User: The target is a TIGR01244 family sulfur transferase from an unclassified Microbulbifer.

Target sequence: MNIKQLDEQVSVSEHIACESMVPLAQSGVQVVVCNCPEGESETHPSYVDMEQAALAVGIKFVAIPFTRGRMMRNHCEAFRDVLLEGDKVHAFCRTGNRSSQVWAGAKVLMGADKKQLNSQAQAAGFDIGAVLISIEP

Starting minibinder: QREAVEDLVGSFSRRTVREFRRLARRFARRKGIDPLEASMILYEMYKQLRRSGKSPAAAIRALAREILRR

Co-folded model of the target and the binder:
Amino acid sequence: MNIKQLDEQVSVSEHIACESMVPLAQSGVQVVVCNCPEGESETHPSYVDMEQAALAVGIKFVAIPFTRGRMMRNHCEAFRDVLLEGDKVHAFCRTGNRSSQVWAGAKVLMGADKKQLNSQAQAAGFDIGAVLISIEP
Amino acid sequence: QREAVEDLVGSFSRRTVREFRRLARRFARRKGIDPLEASMILYEMYKQLRRSGKSPAAAIRALAREILRR
């Protein structure tokens, strides 16, 4: 599992296995967000299996799915609502790219500085330029 | 903050950003889709046009033609 830290609250990755919930909990993650639709990959666990694995270690599982290129404002608003709870969050999709985009959108809605967000995303290896030019608070 | 966004995307002038956003809003209305979704679709098309060698202005003009083609 290749985890990339976006900021102090949020990390992202590609697909995770159900057993990955254990090390995520040990590192202090309290919420896991899935940003890819269920069944998008034949080999990835179902939402039910992921939710059960998360529950077993005290992690809340949240699905905010969208297909590549189809991020809408309401996805960013849902992710913002997760972040506003203050919990430590891990988000994932196929490559982590969608998760980084929805994180950036959510942070803009919360008033975060776009230059800082871009620097954080670039350090983690993600291009969030589309989100930064597109989203308006 | 607007200036920071223009700097971060590189070669976008303030005029180019305004033109891009106008196209994205028009595209969203014509397709009946979320404005953010529309803007992200157009940005990917813009990147492809830039990779093909078009200047920022030429890429914006090509996007405008593509949106009107339908």

All structures and binding outcomes here are computed predictions, not measurements. What do the binder substitutions S11G and M40Q do?

Expert: They are predicted to leave binding about the same, so the starting design remains the current lead. On binder helix 3, M40 lies against target M71, A130 and V131, whereas Q40 touches target G69 and hydrogen bonds to the M71 backbone. Binder Y43 also gains a hydrogen bond to target D127, so polar contacts may offset lost packing. Position 11 has no steady contact either way.

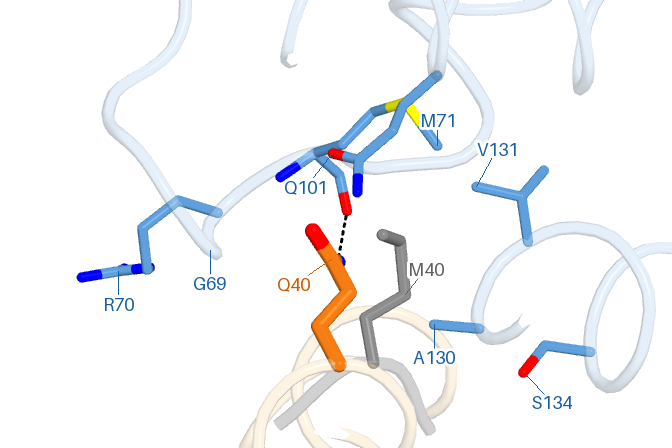
M40Q, with the old side chain gray, the new one orange and target residues, including G69, M71, A130 and V131, blue. Each close-up shows one of several predicted models, with close polar atoms joined by dashes; the text goes by what most predictions agree on, which may be fewer bonds.

User: What about L8M, D34E and M40Q?

Expert: This mutant is predicted to weaken binding. The binder shifts, and position 8 leaves target N118 to graze I133. E34 keeps target M72 but loses the hydrogen bond to the R73 backbone, while Q40 lacks methionine's contacts with target M71 and V131. Any of these losses could contribute.

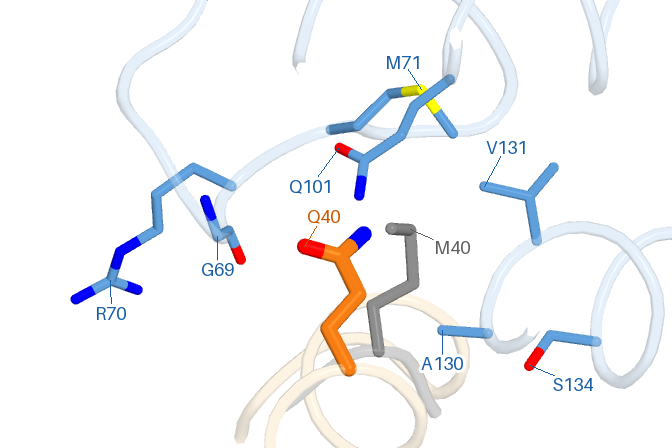
M40Q among target G69, M71, A130 and V131.

User: And V5Y with L36H?

Expert: The pair is predicted to weaken binding greatly. In the current lead, V5 touches target I133, and L36 nestles among target M71, M72, S134 and I135. Polar histidine may suit that largely hydrophobic patch poorly, but the mutant cannot be placed reliably, and tyrosine's bulk could also matter.

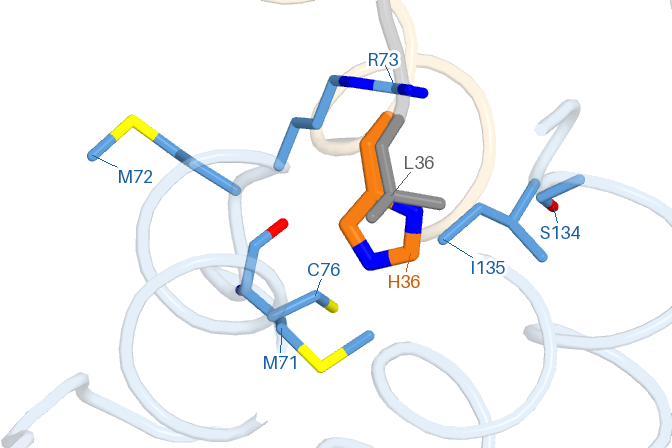
L36H overlaid on the earlier pose, near target M71, M72 and I135.

User: How do V5L, D34L and E37Q fare?

Expert: They are predicted to weaken binding. Neutral Q37 replaces the salt bridge to target R70 with a hydrogen bond and loses the backbone pairing with M71. L34 still touches target M72 but no longer bonds to the R73 backbone, and position 5 loses target I133.

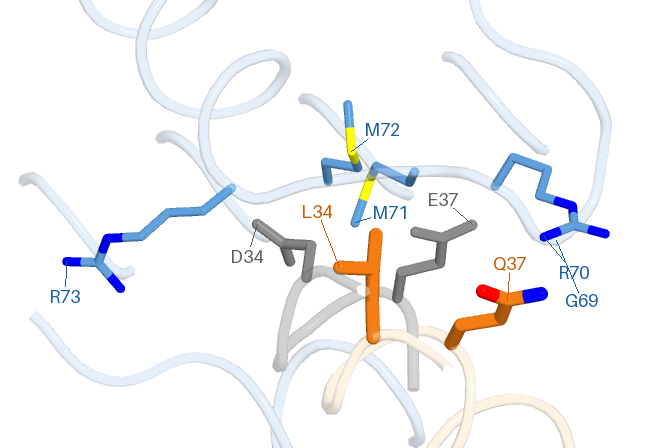
E37Q and D34L beside target R70, M71, M72 and R73.

User: What happens with D34E and S39K?

Expert: Binding is predicted to weaken sharply. The small S39 on binder helix 3 sits against target S134 and hydrogen bonds to it, so lysine may be too long there. No dependable pose emerges to show this, and D34E could share the blame.

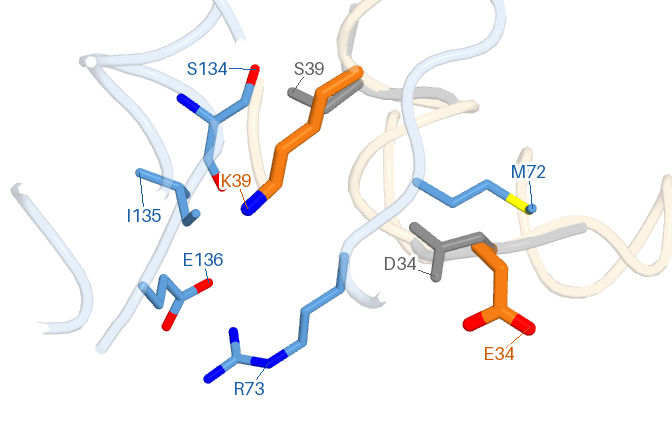
D34E and S39K overlaid on the earlier pose, near target M72, R73 and S134.

User: What about A4Y, L36E and E37D?

Expert: These are predicted to weaken binding greatly. The new contacts are uncertain, but L36E brings charge to a hydrophobic patch, and E37D shortens the side chain reaching target R70. A4Y adds bulk where alanine only brushes target K115.

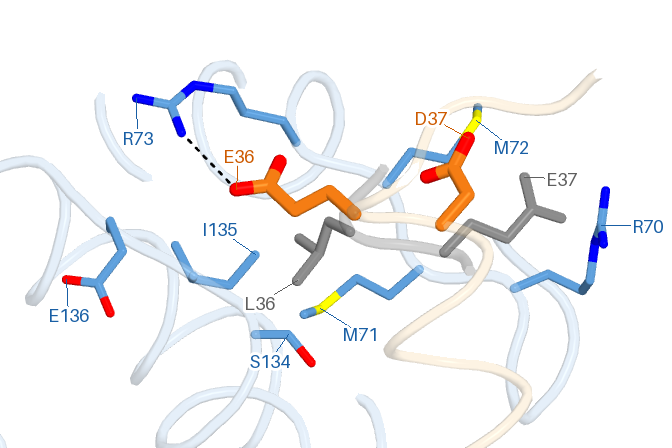
L36E and E37D near target R70, M71, M72 and I135.

User: And R21F, E37L and M40K?

Expert: A large weakening of binding is predicted. R21 originally hydrogen bonds to the target's I133 backbone, which phenylalanine's side chain cannot do. E37L removes the charge paired with target R70, and M40K puts charge in a nonpolar contact. Without a trustworthy pose, each remains a possible cause.

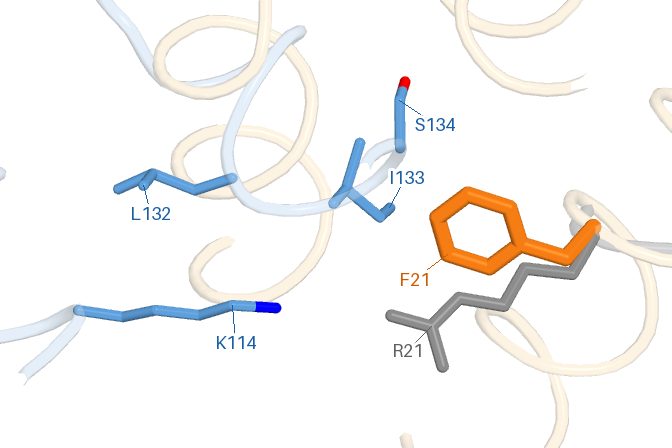
R21F overlaid on the earlier pose, near target K114 and I133.

User: What do G10R, V17A and R70Q, at the binder's own R70, do?

Expert: They are predicted to weaken binding severely. The mutant's placement is uncertain, and the old contacts explain little: binder G10 and R70 have no steady partner, and V17 only grazes target I133. Losing a flexible loop glycine or shrinking V17 might disturb the binder's fold.

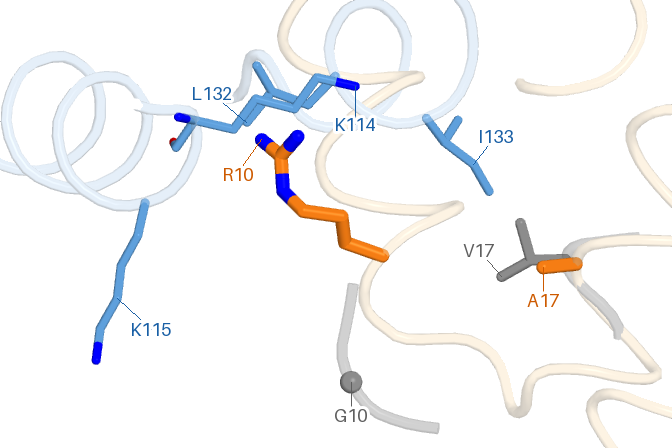
V17A and G10R overlaid on the earlier pose, near target K114, K115, L132 and I133.

User: How about V5L, S39N and R69E?

Expert: This combination is predicted to weaken binding. No reliable pose shows the new contacts, but larger side chains may fit poorly where V5 meets target I133 and S39 meets target S134. Binder R69 has no steady contact to lose.

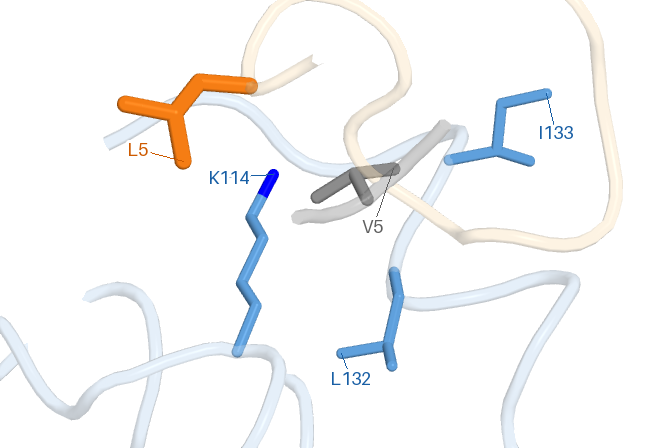
V5L overlaid on the earlier pose, near target K114, L132 and I133.

User: And D34L with E37V?

Expert: Binding is predicted to weaken greatly. Both acids face the target loop, D34 bonding to the backbone of the adjoining R73 and E37 pairing with target R70. Nonpolar side chains can do neither, a plausible explanation, although the mutant's binding mode is unresolved.

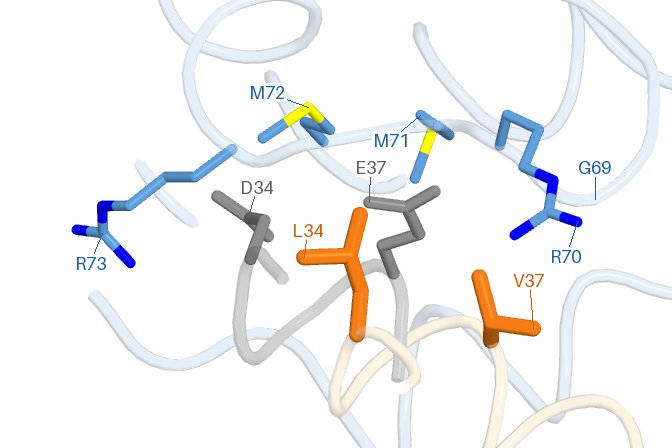
E37V and D34L beside target R70, M72 and R73.

User: What comes of V5P, F20Y and S39E?

Expert: They are predicted to weaken binding sharply, leaving no convincing pose. Proline may distort binder helix 1, tyrosine adds a hydroxyl where F20 meets the hydrophobic target I133, and glutamate may crowd target S134. Their effects cannot be separated.

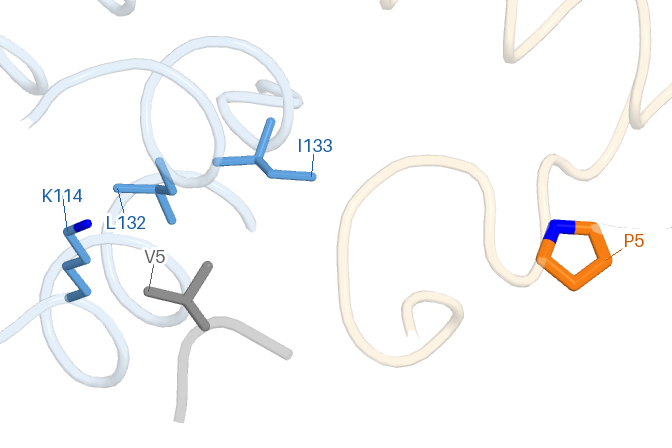
V5P overlaid on the earlier pose, near target K114, L132 and I133.

User: What about just V5L and E37Q?

Expert: The pair is predicted to weaken binding. Q37 still rests against target R70 but lacks the salt bridge and the backbone bond to M71. L5 leaves target I133 and only skims L132. These substitutions thus appear costly even with binder D34 intact.

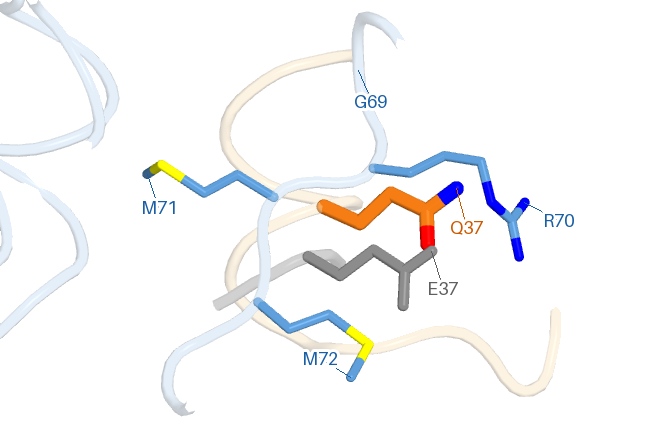
E37Q beside target R70, M71 and M72.

User: How do L8M, R21K and I41R fare?

Expert: They are predicted to strengthen binding, and this mutant becomes the current lead. On helix 1, M8 keeps leucine's contact with target N118 and also reaches K114, K115 and L132. K21 gives up the bond to the target's I133 backbone but no longer sits close to the positive K114. R41, where isoleucine made only glancing contact, brings a like charge near target R70. Broader packing or reduced repulsion at target K114 may explain the gain, but neither is isolated.

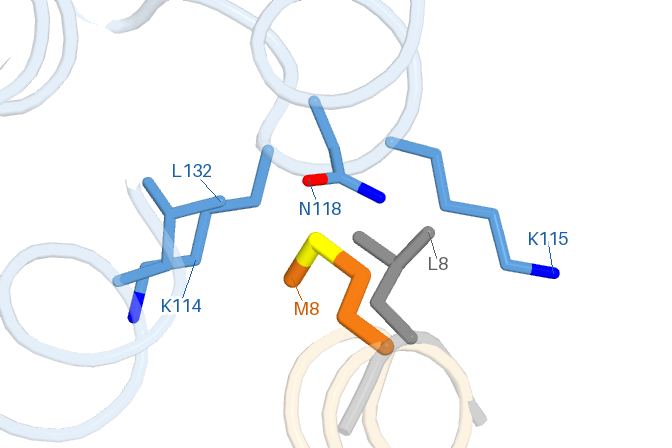
L8M among target K114, K115, N118 and L132.

User: What do M40Q and R69A do on that background?

Expert: Here binding is predicted to weaken. Q40 bonds to the target's M71 backbone but loses methionine's contacts with A130, V131 and S134. Position 69 has no steady target contact, making M40Q the likelier cause, though its earlier neutral showing with S11G suggests that context matters.

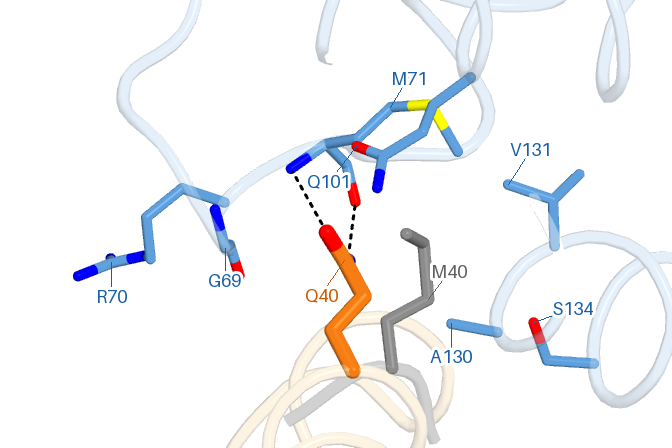
M40Q among target M71, A130, V131 and S134.

User: And Q1S with T16Q?

Expert: This mutant is predicted to strengthen binding and takes over as the current lead. Q1 has no steady partner, whereas S1 makes a backbone hydrogen bond to target D113, possibly anchoring the binder's N terminus. Position 16 makes no lasting contact before or after, though it could act through helix 2.

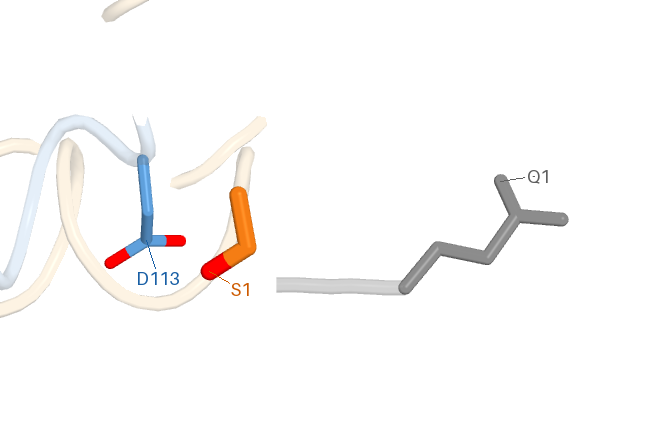
Q1S near target D113, with the old binder overlaid on the new pose.

User: What about R2D and D34E?

Expert: They are predicted to weaken binding. E34 preserves the contact with target M72 and the bond to the R73 backbone, but binder L36 trades target S134 and I135 for M71. The longer acid may nudge helix 3. Position 2 has no steady contact, although its charge reversal could matter indirectly.

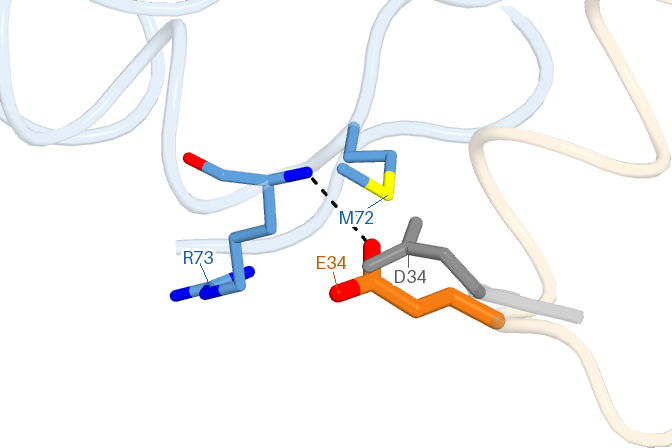
D34E beside target M72 and R73.

User: How about V5L, V9G and K54A?

Expert: Weaker binding is predicted. Glycine removes V9's packing against target G129 and I133, and binder Y43 also loses I133. Position 5 moves from target K114 to I133, apparently without compensating. Position 54 has no steady partner in either form.

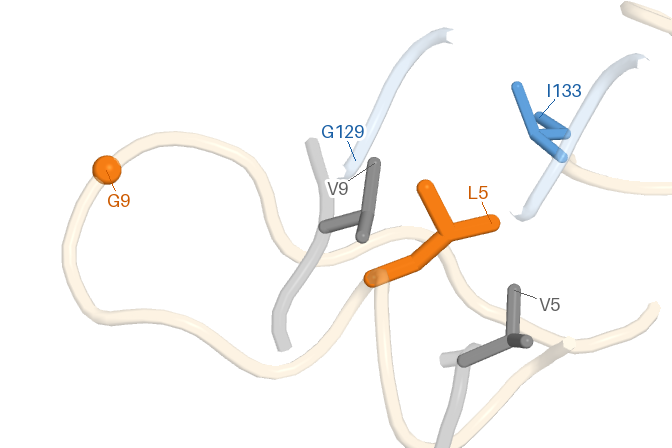
V5L and V9G near target G129 and I133, with the old binder overlaid on the new pose.

User: What happens with G10S, D34E and M40Q?

Expert: Together they are predicted to weaken binding greatly. The binder shifts, E34 loses hold of target M72 and R73, and Q40 bonds to the target's M71 backbone while leaving A130 and V131. S10 merely brushes target N118, and helix 1 loses packing against target K114, K115 and N118. The site appears to loosen at both ends.

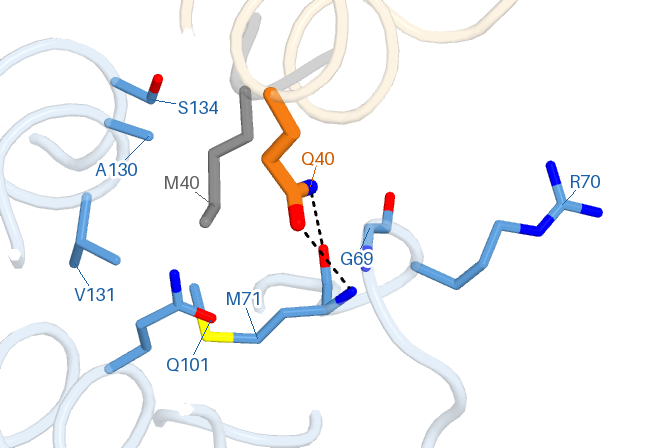
M40Q among target G69, M71, A130 and V131.

User: And D34N, L36I and E37Y?

Expert: These are predicted to weaken binding severely. The new contacts cannot be assigned with confidence. Tyrosine cannot keep E37's salt bridge to target R70, asparagine removes the charge beside target R73, and isoleucine's different branching may fit poorly against target M72, S134 and I135.

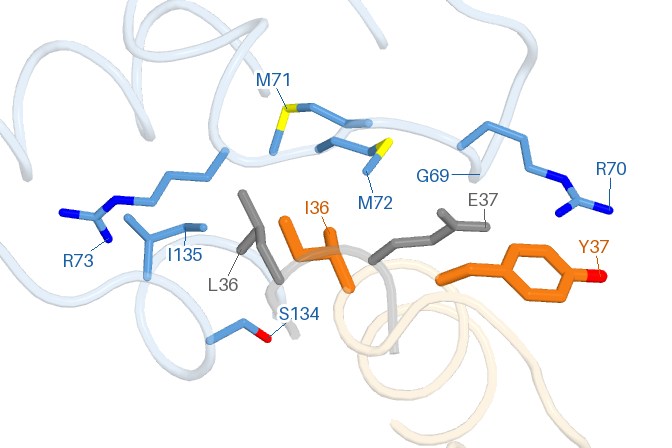
L36I and E37Y near target R70, M72, S134 and I135.

User: Which design is best overall?

Expert: The current lead, carrying Q1S, L8M, T16Q, R21K and I41R. Together these are predicted to strengthen binding greatly over the start, with moderate confidence in the modelled interface.

Final sequence: SREAVEDMVGSFSRRQVREFKRLARRFARRKGIDPLEASMRLYEMYKQLRRSGKSPAAAIRALAREILRR

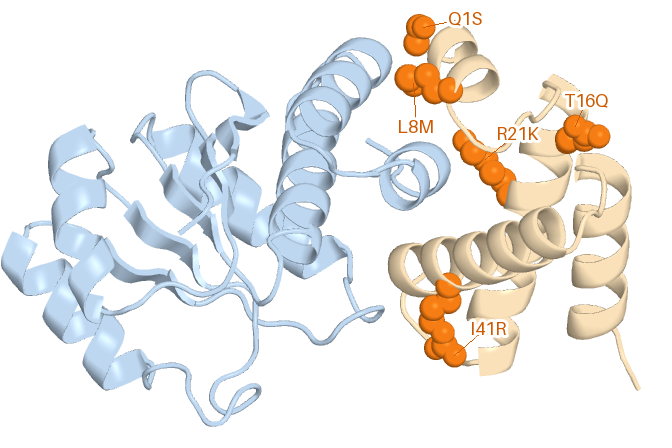
The final complex, with the target pale blue, the binder pale orange and side chains that differ from the start as orange spheres.

User: What does this target want from a binder?

Expert: The predictions favor a helix 3 with a hydrophobic center and polar edges. Binder L36 covers target M72, S134 and I135, and binder M40 covers target M71, A130 and V131. Around them, the short acid D34 bonds to the target's R73 backbone, the small S39 bonds to target S134, and E37 and K47 form salt bridges with target R70 and D127, respectively.

They also favor nonpolar and aromatic side chains around target I133, supplied by binder V9, F12, V17, F20 and Y43. Toward the N terminus, A4, V5 and M8 lie against target K115, K114 and N118, and S1 reaches target D113.

The predictions argue against polar or charged replacements for L36, larger residues at 5 or 39, removing the charge at 37, and lengthening or neutralizing D34. Mutants that shrink V9 or V17 also fare poorly, and those with glutamine at 40 at best break even. Since every mutant combines substitutions, these preferences for individual positions remain inferences.